# Minibinder mutations against a TubC N-terminal docking domain

An arginine flanked by two tyrosines on a strand marks the binding site of this target, a TubC N-terminal docking domain-containing protein from Bacillaceae.

Target sequence: MINNLLDQLVHNNIQLIISDNQKLKLLYQKNNVTDELKNQITKNKLKIMQRLLENKQARSVGFNIYGSGDLYEYRYGFGSYLYIERSANDLVTAWRANYPKGGDKPYKLKIIRKNSSFEKAFKEAKGFIDWLNKKNGKRY

Starting minibinder, 93 residues: MISLKLLWRAMGWPYALYKVMKRKKKQGFSDEDLEEVKKLLKEIGFRPQKDLELYHIFSGKLQDTGKKEISKEEVKKIYKEAKKEWKEKKAKQ

Folding the sequences together gives this model.
């Protein structure tokens, strides 16, 4: 799981981007990148690129992203939140919850997809968002 | 400097985010820190529960900074940008 590596990059103000020719580029300043860190980035290049693409997809739909992909959050109403949470084994769980004002205990919780690939969980989560937008007339 | 996690908490405390923070044992947020962030939101006139579209524009811009902490001045700047975008979208409807 690459979350510790991604946390190190954020801590050291190192940005990773995918270039137009599908290469992973580093943006950094002031010798913030050790040879060991470079080796870890190279070793995990494909996983990092996949995570950046997943996060780009989630951002394009309107998810807020925490911990470089540990948790994705989409607020769809007053106290209403859709989550995708990544576990230690790199599987994700999508669920939604409704909270009363000022409360931290939901009065409704529904699991959308448990312990799944990001692709399947995100497809279902996005499907819920699209359904809500059609119902409310937001995109049509 | 303001933690973006405190901003998200002040704008609407999501239960799952609270549980994630508690499991990682990163509960360094005092009640005073949270009240300072709430005061900032009141100062700029942002009511996070009032308009969902403005919420998404503002929170998205905050996310796109990629920062863990942000100055009060940058928060105000980003909010002005979000409100401008929101008003432009409303004017087209």
């Amino acid at each position: 799981m690459i979350n510790n590596l991604l946390d190190q990059l954020v801590h050291n103000n190192i940005q990773l981007i995918i270039s137009d020719n599908q290469k992973l580029k580093l943006l950094y300043q002031k010798n913030n990148v050790t040879d060991e860190l470079k080796n870890q980035i190279t070793k995990n290049k494909l996983k990092i690129m996949q995570r950046l693409l997943e996060n780009k997809q989630a951002r394009s739909v309107g998810f807020n992203i925490y911990g470089s992909g540990d948790l994705y959050e989409y607020r769809y109403g007053f106290g209403s939140y859709l989550y995708i949470e990544r576990s230690a084994n790199d599987l994700v769980t999508a669920w939604r919850a409704n909270y009363p004002k000022g409360g931290d205990k939901p009065y409704k919780l529904k699991i959308i997809r448990k312990n799944s690939s990001f692709e399947k969980a995100f497809k279902e989560a996005k499907g819920f968002i699209d359904w809500l937008n059609k119902k409310n007339g937001k995109r049509y | 400097m303001i933690s973006l996690k405190l901003l998200w908490r002040a704008m609407g405390w999501p239960y799952a985010l609270y549980k994630v923070m508690k499991r990682k044992k990163k509960q360094g947020f005092s009640d005073e820190d949270l009240e300072e962030v709430k005061k900032l939101l009141k100062e700029i006139g942002f009511r996070p529960q009032k308009d969902l579209e403005l919420y998404h524009i503002f929170s998205g811009k905050l996310q796109d900074t990629g920062k863990k902490e942000i100055s009060k001045e940058e928060v105000k700047k980003i909010y002005k940008e979000a409100k401008k975008e929101w008003k432009e979208k409303k004017a087209k409807q």

Nothing was assayed; all structures and effects on binding were model predictions.

That arginine, target R75, met binder P48 and Q49 from a loop and L52, Y55 and H56 from helix 4. Binder helices 1 and 2 lay against a tyrosine-rich patch that included target Y66, Y81 and Y83. Each mutant was made from, and compared with, the best design so far, called the parent sequence.

## Q63→L

I'd call Q63→L a heavy loser for predicted binding. On helix 4, the glutamine had rested against target R59 and N64 and hydrogen-bonded to the I65 backbone. Leucine cannot make that bond, a plausible cause, although the mutant could not be placed reliably on the target.

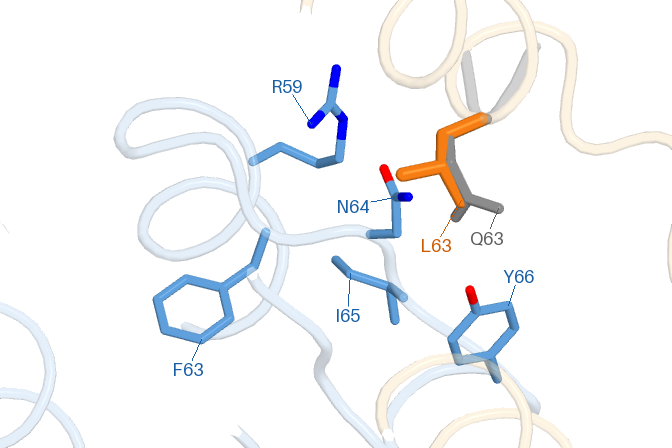
Q63→L laid onto the parent's pose, with the old side chain gray, the new one orange, and target residues including R59, N64 and I65 blue. In every panel, a dashed line is a polar contact in that particular model; the text follows the consensus of the predictions, so the two can differ.

## Q49→D

Q49→D rendered the binder more potent in the prediction and was carried forward. This loop position kept its contact with target F78 but lost a hydrogen bond to R75, while binder H56 gained contact with target Y140. A negative charge near the arginine may have helped, though this model showed no salt bridge between them.

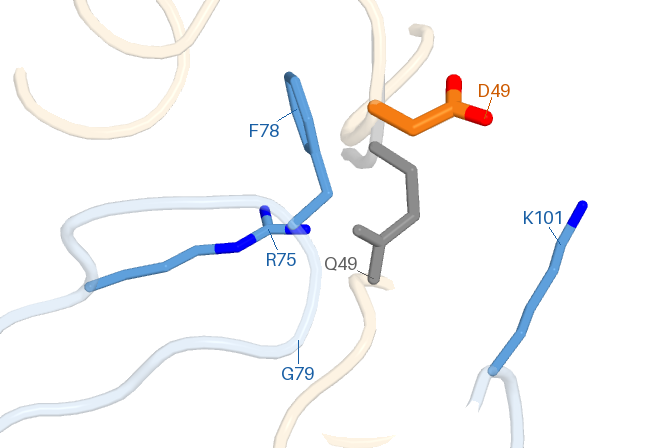
Q49→D beside target R75 and F78.

## W13→S

The effect of W13→S on predicted binding was strongly favorable, and it joined the parent sequence. The loop tryptophan had leaned on target Y66, whereas serine hydrogen-bonded to target E73. A small hydroxyl-bearing residue probably suited the space beside that carboxylate better than a bulky ring.

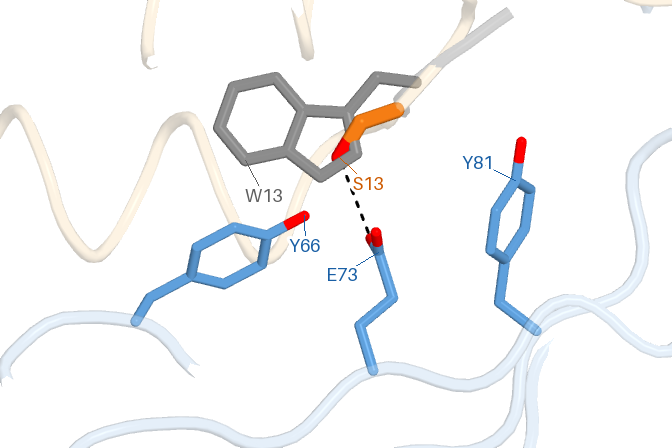
W13→S with target Y66, E73 and Y81.

## W8→L/D49→L

Set against the parent sequence, W8→L/D49→L was inferior in computed binding. On helix 1, leucine only grazed target Y66, where tryptophan had packed. Binder L49 retained contact with target F78 but lacked the salt bridge that D49 had by now formed with target R75. The pose also shifted, so neither mutation could be blamed alone.

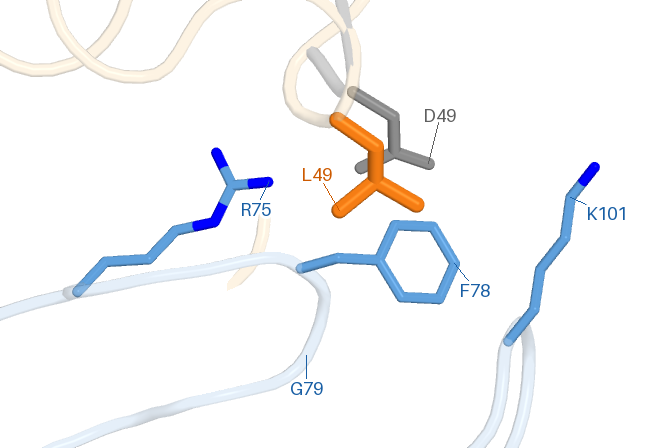
D49→L beside target R75 and F78.

## L52→E/K89→Y

I'd call L52→E/K89→Y a loser for modelled binding. Binder L52 had lain against target R75, Y76 and Y140. Glutamate instead contacted target G77, bonded to the F78 backbone and formed a salt bridge with R75, while binder D49 lost its own. The new polar contacts perhaps failed to repay the lost packing. Position 89, on helix 5, had no lasting target contact either way, but its effect was not isolated.

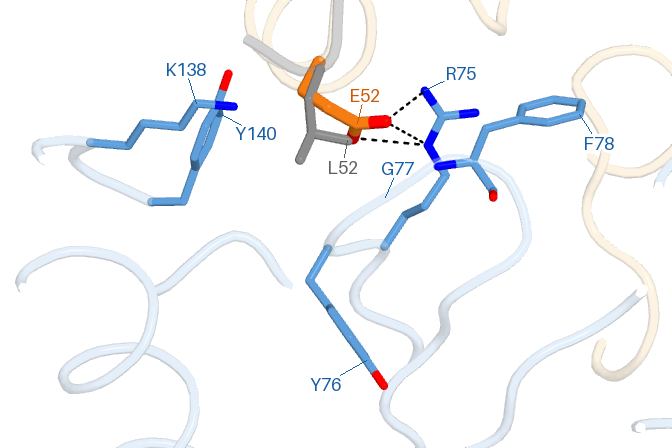
L52→E among target R75, Y76, G77, F78 and Y140.

## L52→Q

L52→Q left the binder less potent in the prediction. Glutamine hydrogen-bonded to both the side chain and backbone of target R75 but gave up Y76 and Y140, and binder D49 again lost its salt bridge. Both polar replacements thus suggested that this aromatic patch preferred a hydrophobic partner.

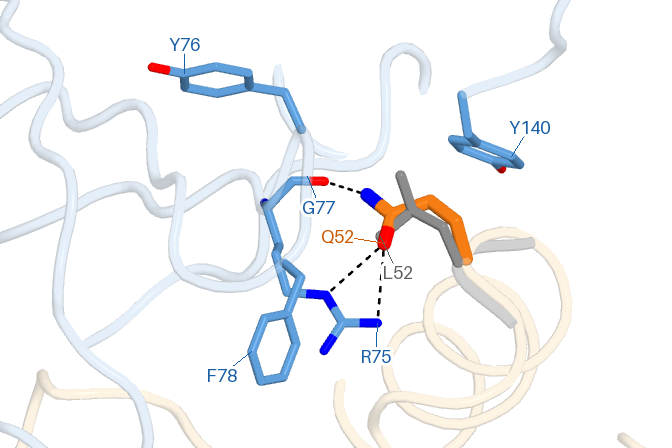
L52→Q with target R75, Y76 and Y140.

## Y55→Q

The effect of Y55→Q on computed binding was severely detrimental. Both side chains reached from helix 4 to target R75, and binder Y15 even gained contacts, so the contacts alone did not explain the drop. A flat aromatic ring may have supported the arginine better than a flexible amide could.

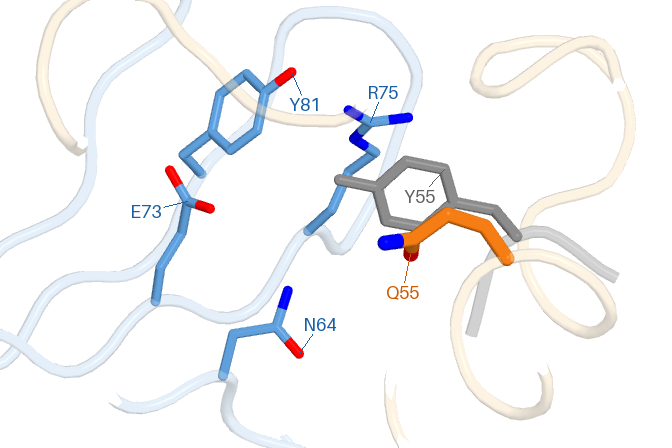
Y55→Q near target N64, E73, R75 and Y81.

## H56→R/K61→R

Compared with the parent sequence, H56→R/K61→R showed inferior predicted binding. Binder R56 preserved histidine's contact with target Y74 and its bond to the R75 backbone, but lost Y140. Nearby, binder L52 moved from target Y76 to G77 and F78. The longer side chain may have disturbed this packing, although a contribution from position 61, also on helix 4 but without steady target contact, could not be excluded.

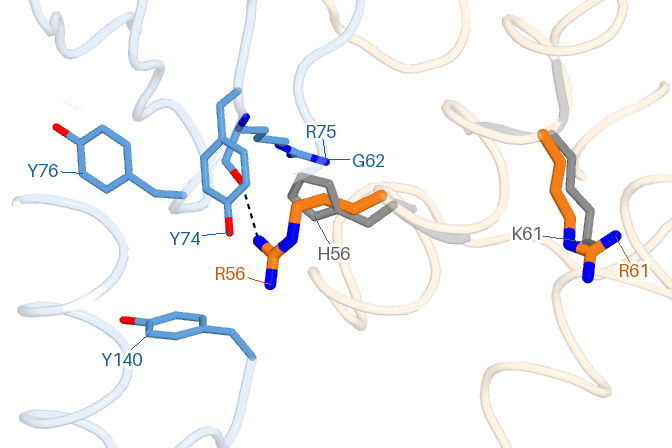
H56→R/K61→R with target Y74, R75, Y76 and Y140.

## P48→D/D49→E

I'd count P48→D/D49→E a loser for expected binding. Binder position 48 kept its backbone bond to target R75 and picked up F78, while binder E49 held neither of D49's partners, those same residues. Removing proline's rigidity or lengthening the acid might have misaligned the loop.

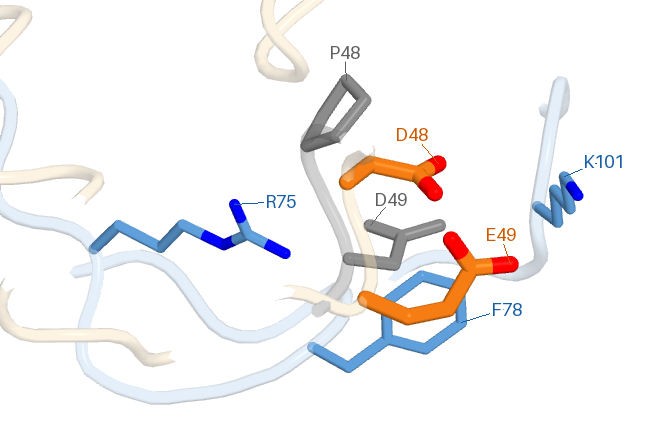
P48→D/D49→E beside target R75, F78 and K101.

## Y55→F

Y55→F rendered the binder less potent in the model. Phenylalanine still lay against target R75, but binder D49's salt bridge to that arginine disappeared. The penalty was milder than with glutamine, suggesting that both the ring and the hydroxyl of tyrosine contributed.

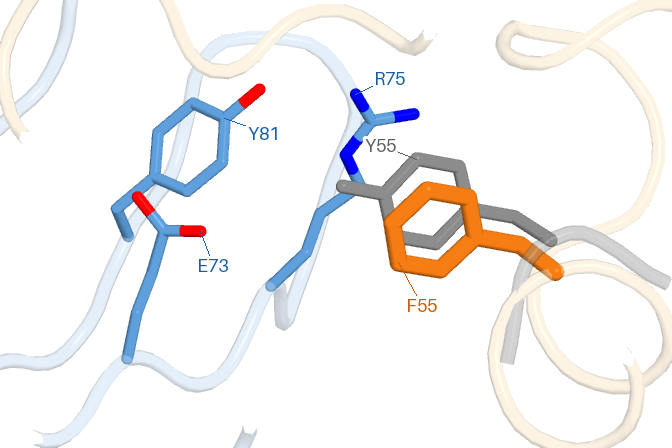
Y55→F with target E73, R75 and Y81.

## W8→M/K68→A

The effect of W8→M/K68→A on predicted binding was favorable, and both mutations were kept. Position 8 moved from target Y66 to N64, while loop position 68 only brushed the target before and after. The pose shifted, bringing binder R9 onto target Y66 and giving binder S13 further contacts with target E73 and Y81. Flexible methionine may have allowed this reseating, but credit belonged to the pair.

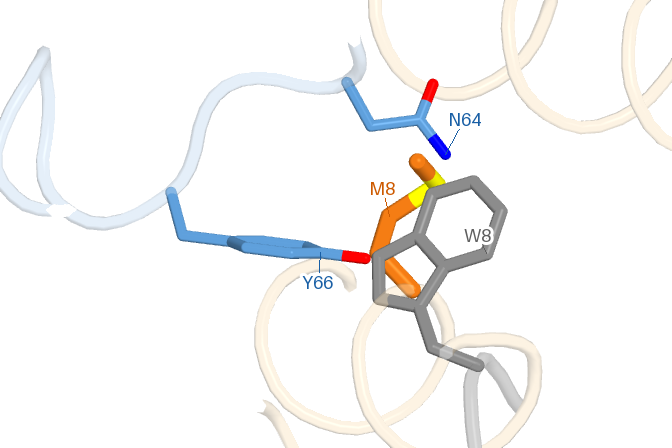
W8→M beside target N64 and Y66.

## M11→R/S13→T

Against the updated parent sequence, M11→R/S13→T was inferior in modelled binding. On helix 1, position 11 lost its backbone bond to target R75 and merely skimmed N64. Threonine touched target E73 and Y81 but lacked serine's hydrogen bonds to E73 and Y83. Its extra methyl possibly crowded the site, though either mutation could have been responsible.

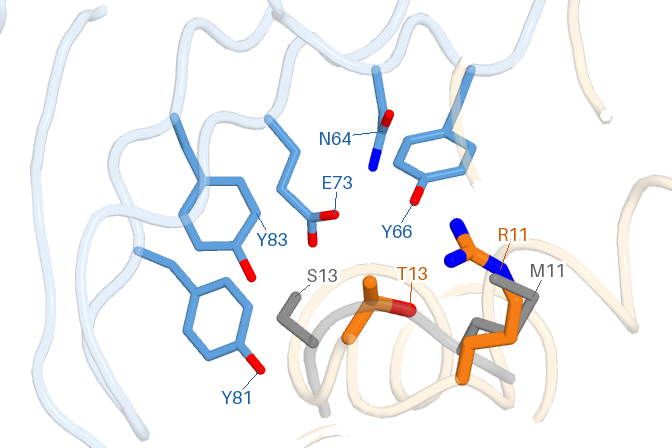
M11→R/S13→T among target N64, E73, Y81 and Y83.

## G60→R/A68→G

I'd call G60→R/A68→G a loser for computed binding. Glycine on helix 4 had scarcely touched target R59. The new arginine bonded to that residue's backbone but brought two positive charges close together. Repulsion was a reasonable explanation, although glycine at binder position 68, still at the fringe of the interface, might also have loosened its loop.

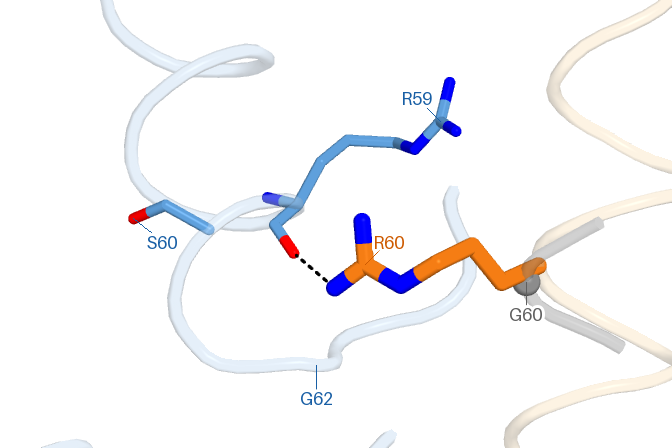
G60→R near target R59, S60 and G62.

## S59→D

S59→D made the binder far less potent in the prediction. Like serine, aspartate hydrogen-bonded from helix 4 to target N64, but binder Q63 lost its own bond to that residue. This modest change hardly explained so large a penalty. Confining a carboxylate at the interface without a positive partner may have been the greater cost.

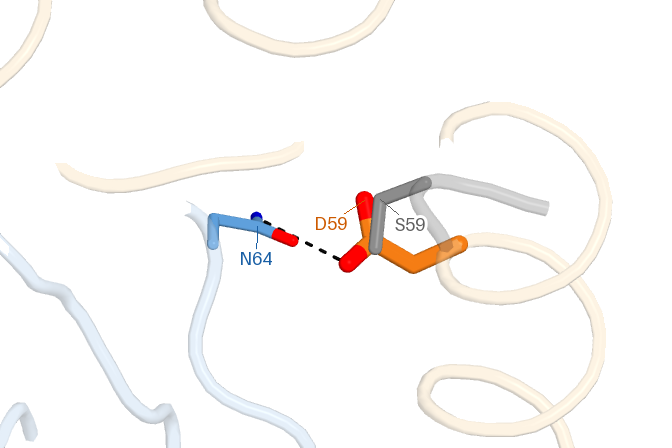
S59→D beside target N64.

## R9→A/R23→H

The effect of R9→A/R23→H on modelled binding was favorable, and the mutant became the parent sequence. Alanine largely gave up binder R9's contact with target Y66, while neighboring binder M8 gained both packing and a backbone hydrogen bond there. Trimming the arginine perhaps let helix 1 settle closer. Loop position 23 had no persistent target contact in either form, but its share remained unknown.

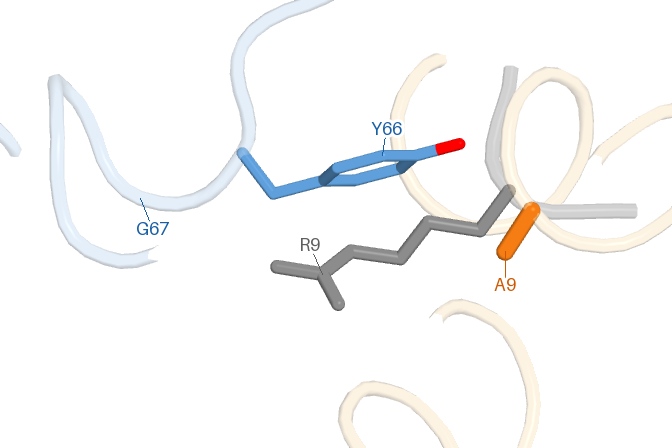
R9→A with target Y66 and G67.

## S59→M

Set against the parent sequence, S59→M was about equal in predicted binding and was not kept. Methionine replaced the hydrogen bond to target N64 with packing. Binder Q63 regained its bond to that residue, while binder M8, G12 and Q63 lost other contacts. Serine's bond and small size therefore seemed dispensable, supporting charge as the trouble with aspartate.

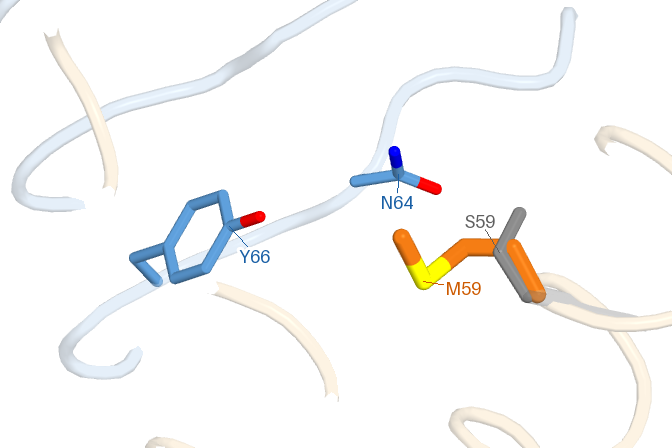
S59→M near target N64 and Y66.

## M8→L/D49→Y

I'd call M8→L/D49→Y neutral for predicted binding, so the parent sequence stood. Leucine kept the contacts with target Y66 but lost N64. Tyrosine lay against target R75 and F78 and hydrogen-bonded to Y81. Position 49 apparently could do without an acid, although opposing effects of the mutations may have cancelled.

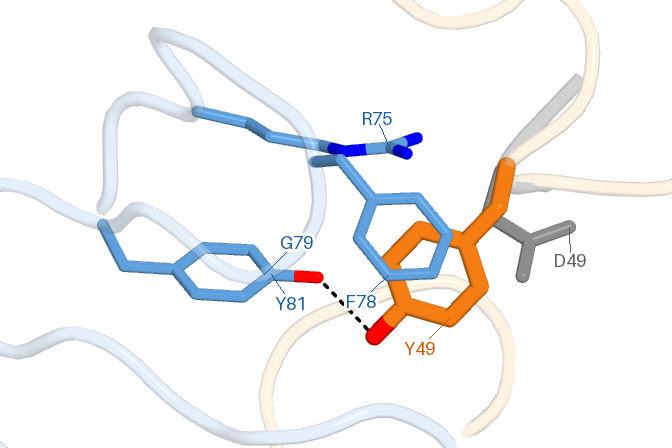
D49→Y among target R75, F78 and Y81.

## The best design

The best design carried W8→M/R9→A/W13→S/R23→H/Q49→D/K68→A. Its predicted binding was far better than that of the start, and its interface was modelled with confidence.

Final sequence: MISLKLLMAAMGSPYALYKVMKHKKKQGFSDEDLEEVKKLLKEIGFRPDKDLELYHIFSGKLQDTGKAEISKEEVKKIYKEAKKEWKEKKAKQ

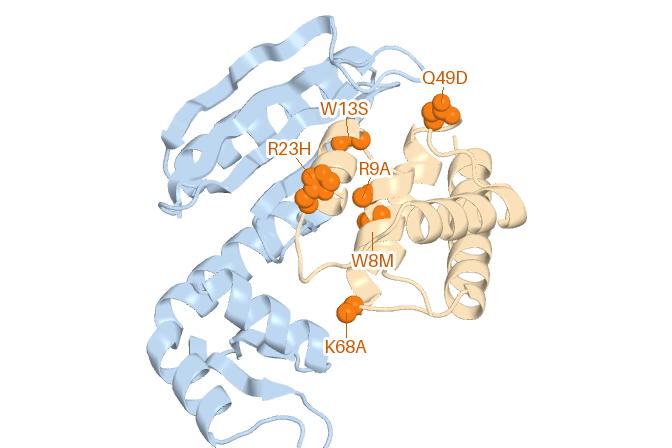
The whole final complex, with the target pale blue, the binder pale orange and side chains that differ from the start as orange spheres.

## What this target wants from a binder

Around target R75 and its aromatic neighbors, the predictions favored hydrophobic leucine at binder position 52 and tyrosine at 55. They also favored keeping binder P48 and H56, though these were changed only in paired mutations. At binder position 49, aspartate beat glutamine, and tyrosine was tolerated in a pair.

Toward target E73 and Y66, they favored a small hydrogen-bonding serine at binder position 13, the only large single gain. Methionine at 8 and alanine at 9 each belonged to a favorable pair. Along target R59, N64 and I65, they favored glutamine at binder position 63, which could bond to the target backbone, and accepted serine or methionine at binder position 59. Binder Y15 and K19 engaged target E85, and binder D64 paired with target R59, but these positions were never varied.

The predictions argued most strongly against tryptophan at binder position 13, glutamine at 55, aspartate at 59 and leucine at 63. They also disfavored polar residues at 52 and, less certainly, a positive charge at 60.